The chemical problem at this site on Immunity protein 30, from Pseudomonadota, is that greasy and acidic surfaces lie side by side. The site is mostly helical, with alanines and leucines among aspartates and a glutamate, so a binder has to cover the nonpolar part without leaving those charges buried and unpaired.

The target sequence is: MNRIDLINQLAAISQSDDIIELTAALIDSLSSSSPGVEMLDPILRFMESHPDWDFGLPGPLVHFVEKFYRRGYEEELLKSVQRRPTAHTAWMLNRIINGEKDAITKAKLIGVMQNASQNPSIDSATLERINHFLSLHQQ

The starting binder, a 114-residue nanobody, is: QVQLVESGGGLVQAEGSLRLSCLVSGDTSLVILMGWYRQAPGKQREFVARITGTGKISYADSVRGRFTISKDNSKKTLYLQMGSLQPEDTAVYYCRLFALGNYWGQGTQVTVSS

Structure prediction before any mutation:
């Protein structure tokens, strides 16, 4: 499965579908092909395009993307949040912040979340979620 | 372009059996999921059975133990063997393919008389 095939398969999912079941089957197929980090961008862009869709808690897409922790995942997530934050991607960023031990890197990541709250495309639910996360990191 | 053509529907008595077929034509590479759904009059379309590209099979609770999904890759055909049919199984049955696109057949009517 290549990047273009993944984009087309994601685009074929509609809101009226069983999104969690279709994305689970898609991720199962993708995982069997030993995918690289280049597959993260189309998945993150798909979630960005559907901020009000329920992808699960965390669900198949998030779980797959997070498997690349410390193997390129963080860079791709930051690009996604900077383009357009969502409740899912803000929560994913908060999980990275919570796990970060280096104080300089942690402060940089909190800065990305602060900047995301100012994104002109942000929806009210995502903004509320980001503000909650930011309050947890104030000491 | 992908086409799905269902066949094998009809009228059957309660406790009877039917076998539905779904012939798939066109590009069938990268199959993610194939399945059967049904829609009874006045109801929403509901899941019946599916098989994923990795071979995982699932059934709706209402048909588990009575229906069997299978496929024949050489014939490009998906099957639904329906046993112990009840009037509640009366519906239009749709074949679905999720691959590079998301495709539906036109449906085949199954009517179970008491």
């Amino acid at each position: 499965m290549n990047r273009i095939d993944l984009i087309n398969q994601l685009a074929a999912i509609s809101q009226s579908d069983d999104i969690i079941e279709l994305t689970a089957a898609l991720i199962d197929s993708l995982s069997s092909s030993s995918p690289g980090v280049e597959m993260l961008d189309p998945i993150l862009r798909f979630m960005e395009s559907h901020p009000d869709w329920d992808f699960g808690l965390p669900g198949p897409l998030v779980h797959f993307v997070e498997k690349f922790y410390r193997r390129g995942y963080e860079e791709e997530l930051l690009k996604s949040v900077q383009r357009r934050p969502t409740a899912h991607t803000a929560w994913m960023l908060n999980r990275i912040i919570n796990g970060e031990k280096d104080a300089i890197t942690k402060a940089k990541l909190i800065g990305v979340m602060q900047n995301a709250s100012q994104n002109p495309s942000i929806d009210s639910a995502t903004l509320e979620r980001i503000n909650h996360f930011l309050s947890l990191h104030q000491q | 372009q992908v086409q799905l053509v269902e066949s094998g529907g009809g009228l059957v008595q309660a406790e009877g059996s039917l076998r539905l077929s779904c012939l798939v034509s066109g590009d069938t590479s990268l199959v993610i999921l194939m399945g059967w759904y049904r829609q009874a009059p006045g109801k929403q379309r509901e899941f019946v059975a599916r098989i994923t590209g990795t071979g995982k099979i699932s059934y709706a609770d209402s048909v588990r133990g009575r229906f069997t999904i299978s496929k024949d890759n050489s014939k490009k055909t998906l099957y639904l063997q329906m046993g112990s049919l009840q009037p509640e199984d009366t519906a239009v049955y749709y074949c679905r393919l999720f691959a590079l696109g998301n495709y539906w057949g036109q449906g085949t009517q199954v009517t179970v008389s008491s």

Numbering runs sequentially along each chain, without an antibody scheme. All structures and effects here come from computation, and none has been measured experimentally. Each trial modifies the best design so far.

Trial 1 combines R50H in CDR2 with F98P in CDR3. R50 forms a salt bridge with target E21, and F98 rests against target Q9, I13 and L22. The predicted loss is large, and no reliable binding mode emerges. Histidine is shorter than arginine and mostly neutral, while proline removes the aromatic ring and constrains the loop, so either could be responsible.

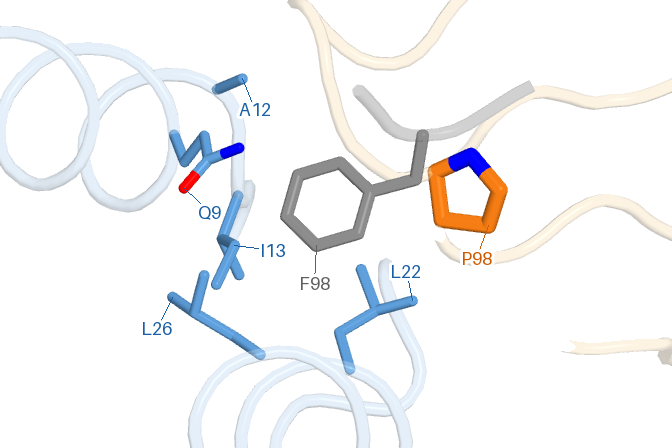
F98P superimposed on the earlier pose near target Q9, I13 and L22, with the old side chain gray, the new one orange and target residues blue. These views use one predicted model apiece and draw its polar contacts as dashes; some don't hold up in repeat predictions, and the text doesn't count them.

Trial 2 makes the CDR2 swap T54M, where threonine lies against target D28 and hydrogen-bonds to it. The modelled interface deteriorates. Methionine touches D28 and reaches target S32, but the hydrogen bond is gone, as is one from the binder's A99 backbone to target Q9. Extra nonpolar contact seems poor compensation for a hydroxyl beside a carboxylate.

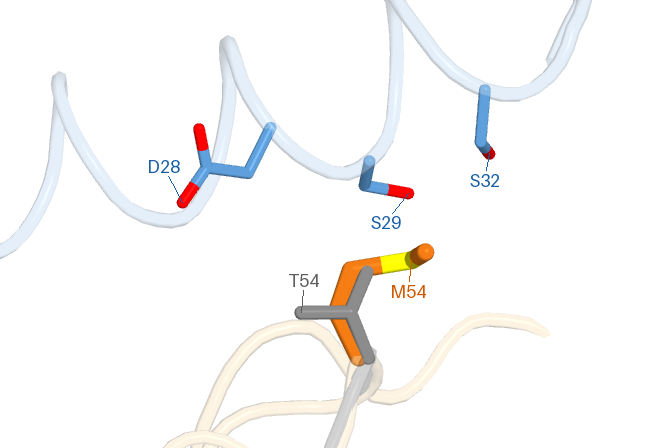
T54M beside target D28, S29 and S32.

Trial 3 tests L33F in CDR1, at a leucine that only grazes target L22 and A25. The variant underperforms badly in silico and cannot be placed with confidence. Light contact need not mean spare room, and the rigid ring may simply not fit.

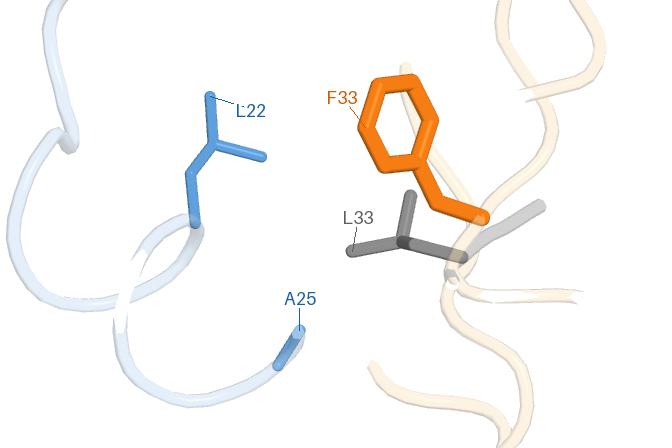
L33F with target L22 and A25.

In trial 4, R96Y replaces a CDR3 arginine that pairs with target D17 and leans on L22. The predicted effect is strongly negative, with no dependable complex. Tyrosine cannot form a salt bridge, which suggests that positive charge matters here.

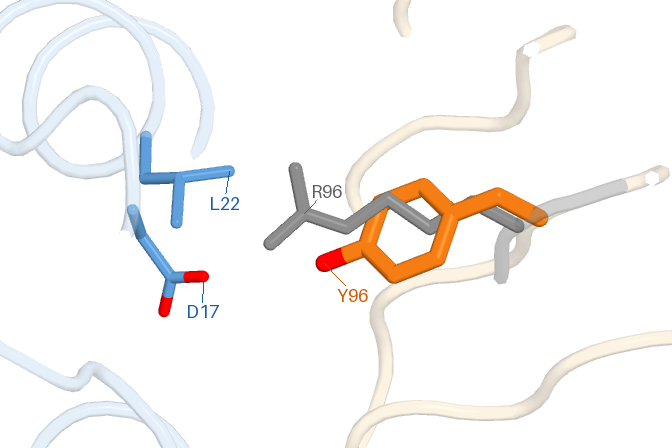
R96Y with target D17 and L22.

Trial 5 brings L30Y and I32Y into CDR1. L30 contacts target D5, while I32 sits against target Q9, A25 and L26. The result is a large predicted loss and an uncertain pose. Two aromatic rings may crowd the target's helices, though their effects cannot be separated.

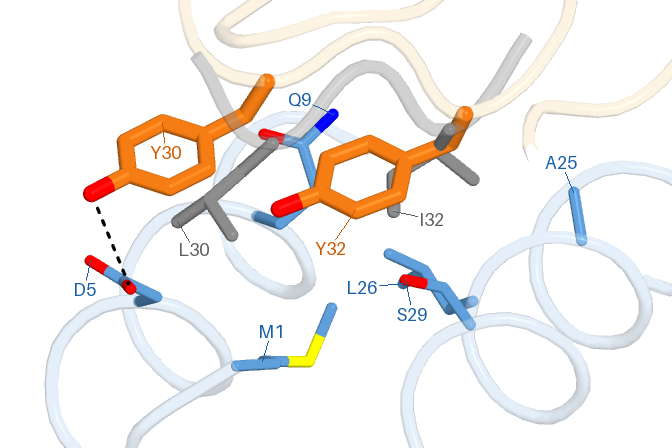
L30Y and I32Y near target D5, Q9, A25 and L26.

Trial 6 pairs L30I, at the leucine touching target D5, with R50D, at the arginine bridging to target E21. The modelled interface deteriorates sharply, leaving no credible placement. The charge reversal is the likelier cause, since it would turn attraction to E21 into repulsion, but the isoleucine is not tested alone.

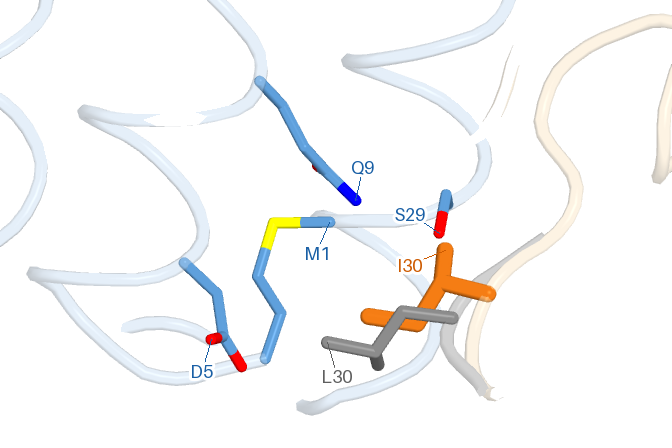
L30I near target M1, D5 and Q9.

Trial 7 combines S58D in CDR2 with L100F in CDR3. S58 has no persistent contact with the target, and L100 touches target D5. This variant outperforms the start in silico and becomes the best design so far. D58 also makes no lasting contact, whereas F100 spreads across target D5, N8 and Q9. Elsewhere, target E21 gains contact with binder L33, a hydrogen bond from framework Y37 and a salt bridge from R96. In exchange, binder F98 and the A99 backbone let go of target Q9, and binder N102 loses its bond to the backbone of target A12. The broader ring plausibly drives this resettling, although a contribution from D58 cannot be excluded.

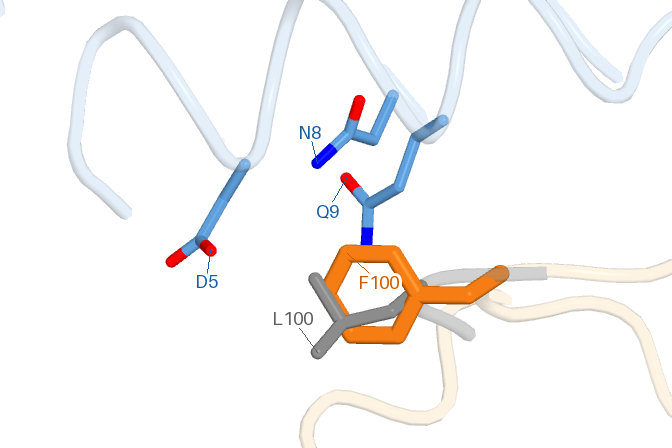
L100F against target D5, N8 and Q9.

Trial 8 introduces L30F and I32F. L30 now touches target D5 and bonds to Q9 through its backbone, and I32 still meets target Q9, A25 and L26. The predicted effect is strongly negative, and the binder finds no convincing position. Since phenylalanines fare like the tyrosines, ring bulk looks a better explanation than the hydroxyls.

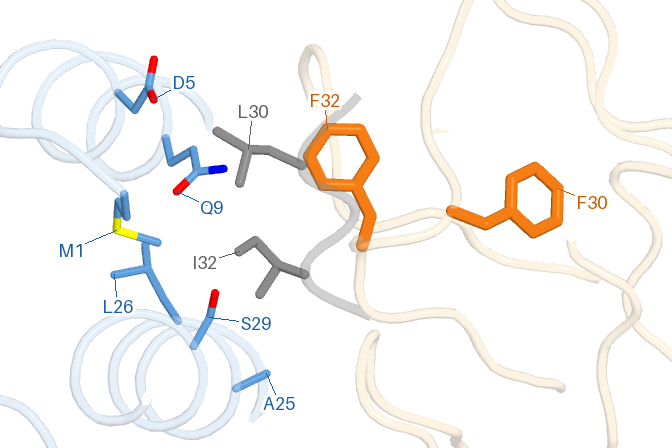
L30F and I32F overlaid on the earlier pose near target D5, Q9, A25 and L26.

Trial 9 makes I32P and F100Y, changing the isoleucine against target Q9, A25 and L26 and the ring over target D5, N8 and Q9. It underperforms by a wide margin in silico, without a trustworthy complex. Proline could distort CDR1, or the added hydroxyl could be awkward to accommodate.

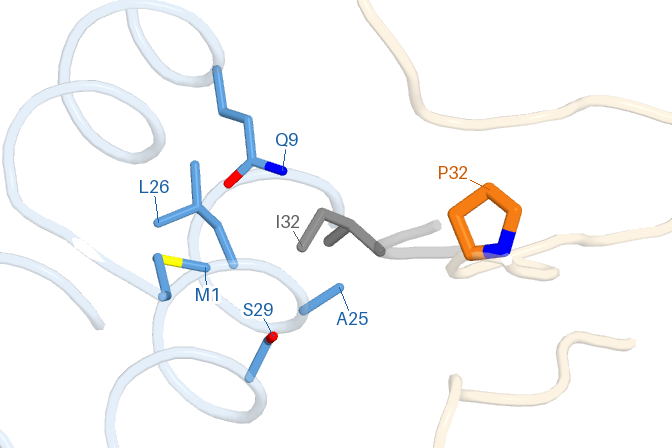
I32P overlaid on the earlier pose near target Q9, A25 and L26.

Trial 10 is the CDR3 swap N102S, at an asparagine hydrogen-bonded to target D17. There is a predicted gain, and serine is carried forward. It keeps the bond to D17, and the binder's F100 backbone gains one to target Q9. Perhaps a smaller side chain lets the loop settle more closely.

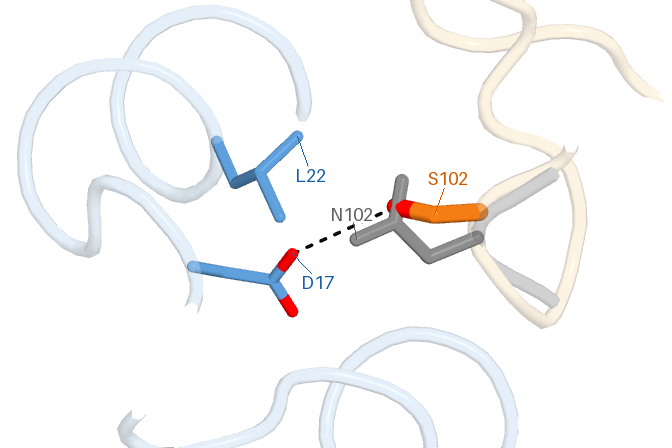
N102S with target D17 and L22.

Trial 11 combines L30W and I32E. In the best design so far, L30 touches target M1 and D5 and keeps its backbone bond to Q9, while I32 covers target A25 and L26. The predicted loss is large, with no well-defined binding mode. Glutamate would put a charge against nonpolar surface, and tryptophan may be too bulky.

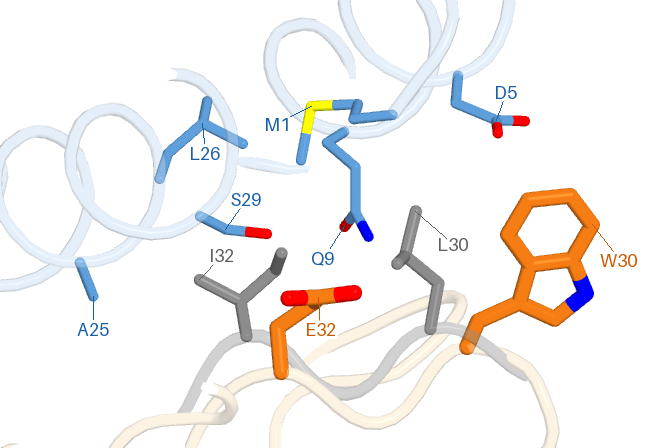
L30W and I32E overlaid on the earlier pose near target M1, D5, A25 and L26.

Trial 12 pairs I32Y, at the contact with target A25 and L26, with F100S, at the residue that covers target D5, N8 and Q9 and bonds to Q9 through its backbone. The modelled interface deteriorates markedly. Y32 does contact target Q9, A25 and L26, so a ring can be placed there. S100, however, only brushes N8 and Q9, and binder F98 loses target A12 and I13. Weakened CDR3 packing is a plausible cause, though tyrosine may contribute.

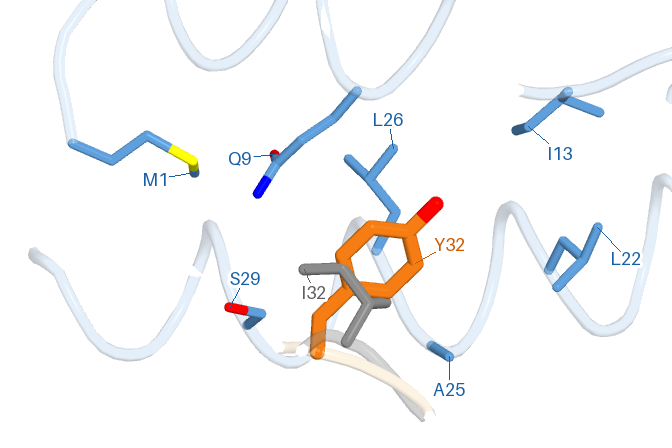
I32Y among target Q9, A25 and L26.

Trial 13 makes L33H and F98Q. L33 lies against target E21 and A25, and F98 against target A12, I13 and L22. The predicted effect is strongly negative, and the pose is unresolved. Both swaps put polar groups on largely nonpolar surface, probably paying to shed water for little return.

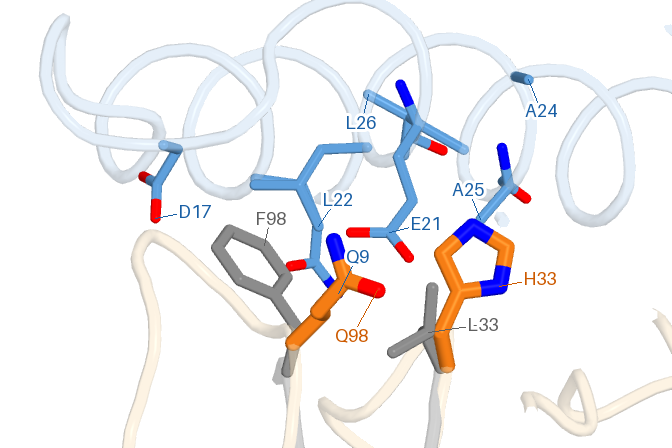
L33H and F98Q overlaid on the earlier pose near target E21, L22 and A25.

Trial 14 combines L30K and S102D. L30 touches target M1 and D5, with its backbone bonded to Q9, and S102 hydrogen-bonds to target D17. The modelled interface improves, and both swaps are carried forward. K30 forms a salt bridge with D5 and retains the backbone bond. D102, though, sits near the like charge of D17, and binder R96 loses its bridge to that residue. The new lysine pairing may outweigh those costs, but the contacts do not explain any benefit from D102, and neither swap is isolated.

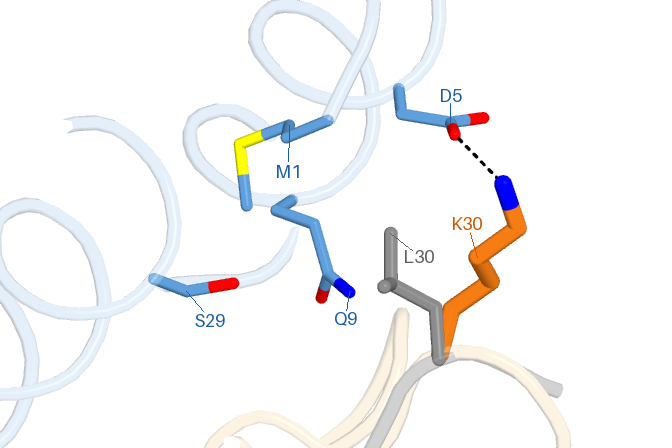
L30K near target M1, D5 and Q9.

Trial 15 applies R96Y in this new setting, where the arginine's salt bridge is to target E21. A large predicted loss follows, with no reliable placement. The same swap has now been costly with two different acidic partners, strengthening the inference that this position needs its charge.

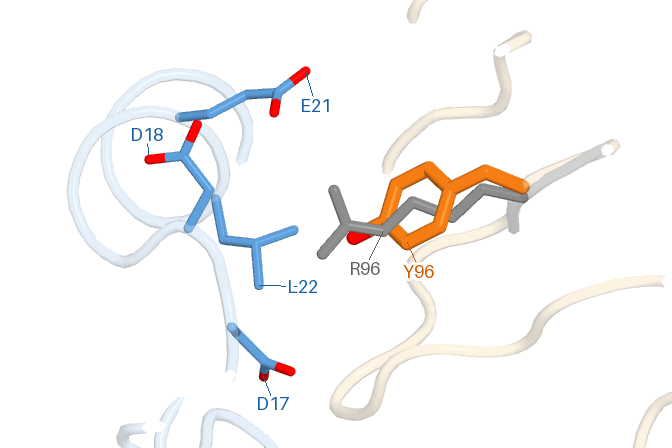
R96Y overlaid on the earlier pose near target D17, D18 and E21.

Trial 16 pairs L33E with G101A in CDR3. L33 contacts target E21 and A25, while G101 just skims target A12. The variant underperforms severely in silico and yields no convincing complex. Glutamate would face another carboxylate at E21, and alanine could restrict a backbone turn that glycine allows; either may be enough.

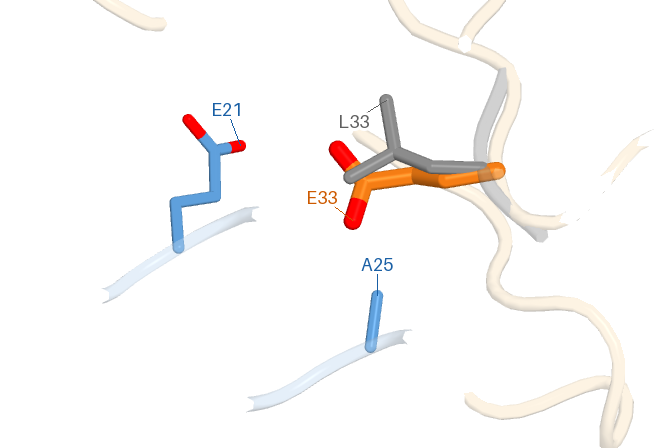
L33E overlaid on the earlier pose beside target E21 and A25.

The best design overall comes from trial 14 and differs from the start by L30K, S58D, L100F and N102D. It shows a large predicted gain over the start, with a confidently modelled interface.

Its sequence is: QVQLVESGGGLVQAEGSLRLSCLVSGDTSKVILMGWYRQAPGKQREFVARITGTGKIDYADSVRGRFTISKDNSKKTLYLQMGSLQPEDTAVYYCRLFAFGDYWGQGTQVTVSS

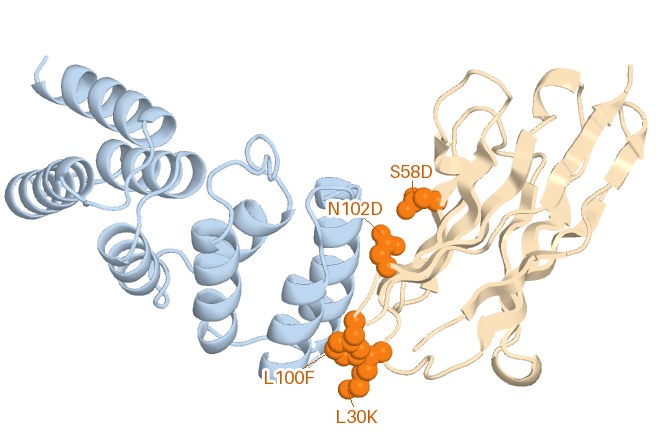
The whole final complex, with the target pale blue, the binder pale orange and the side chains that differ from the start as orange spheres.

The predictions favor a binder that covers this target's nonpolar surface and meets the surrounding acids with positive charges or hydrogen-bond donors. For packing, that means binder F98 on target A12, I13 and L22, a broad ring at binder position 100 across target D5, N8 and Q9, and the aliphatic binder residues I32 and L33 around target A25. For the acids, it means binder R50, R96 and Y37 at target E21, binder K30 at target D5, and the hydroxyls of binder T52 and T54 at target D28. Binder position 102 accepts small polar residues, although neither its aspartate nor D58 is shown to help on its own.

The clearest things to avoid, each tested singly, are tyrosine in place of binder R96, phenylalanine at 33 and methionine at 54. With less certainty, because the swaps came in pairs, the predictions also disfavor rings at binder positions 30 and 32, proline or polar residues at 32 and 98, serine at 100, and acids facing target E21.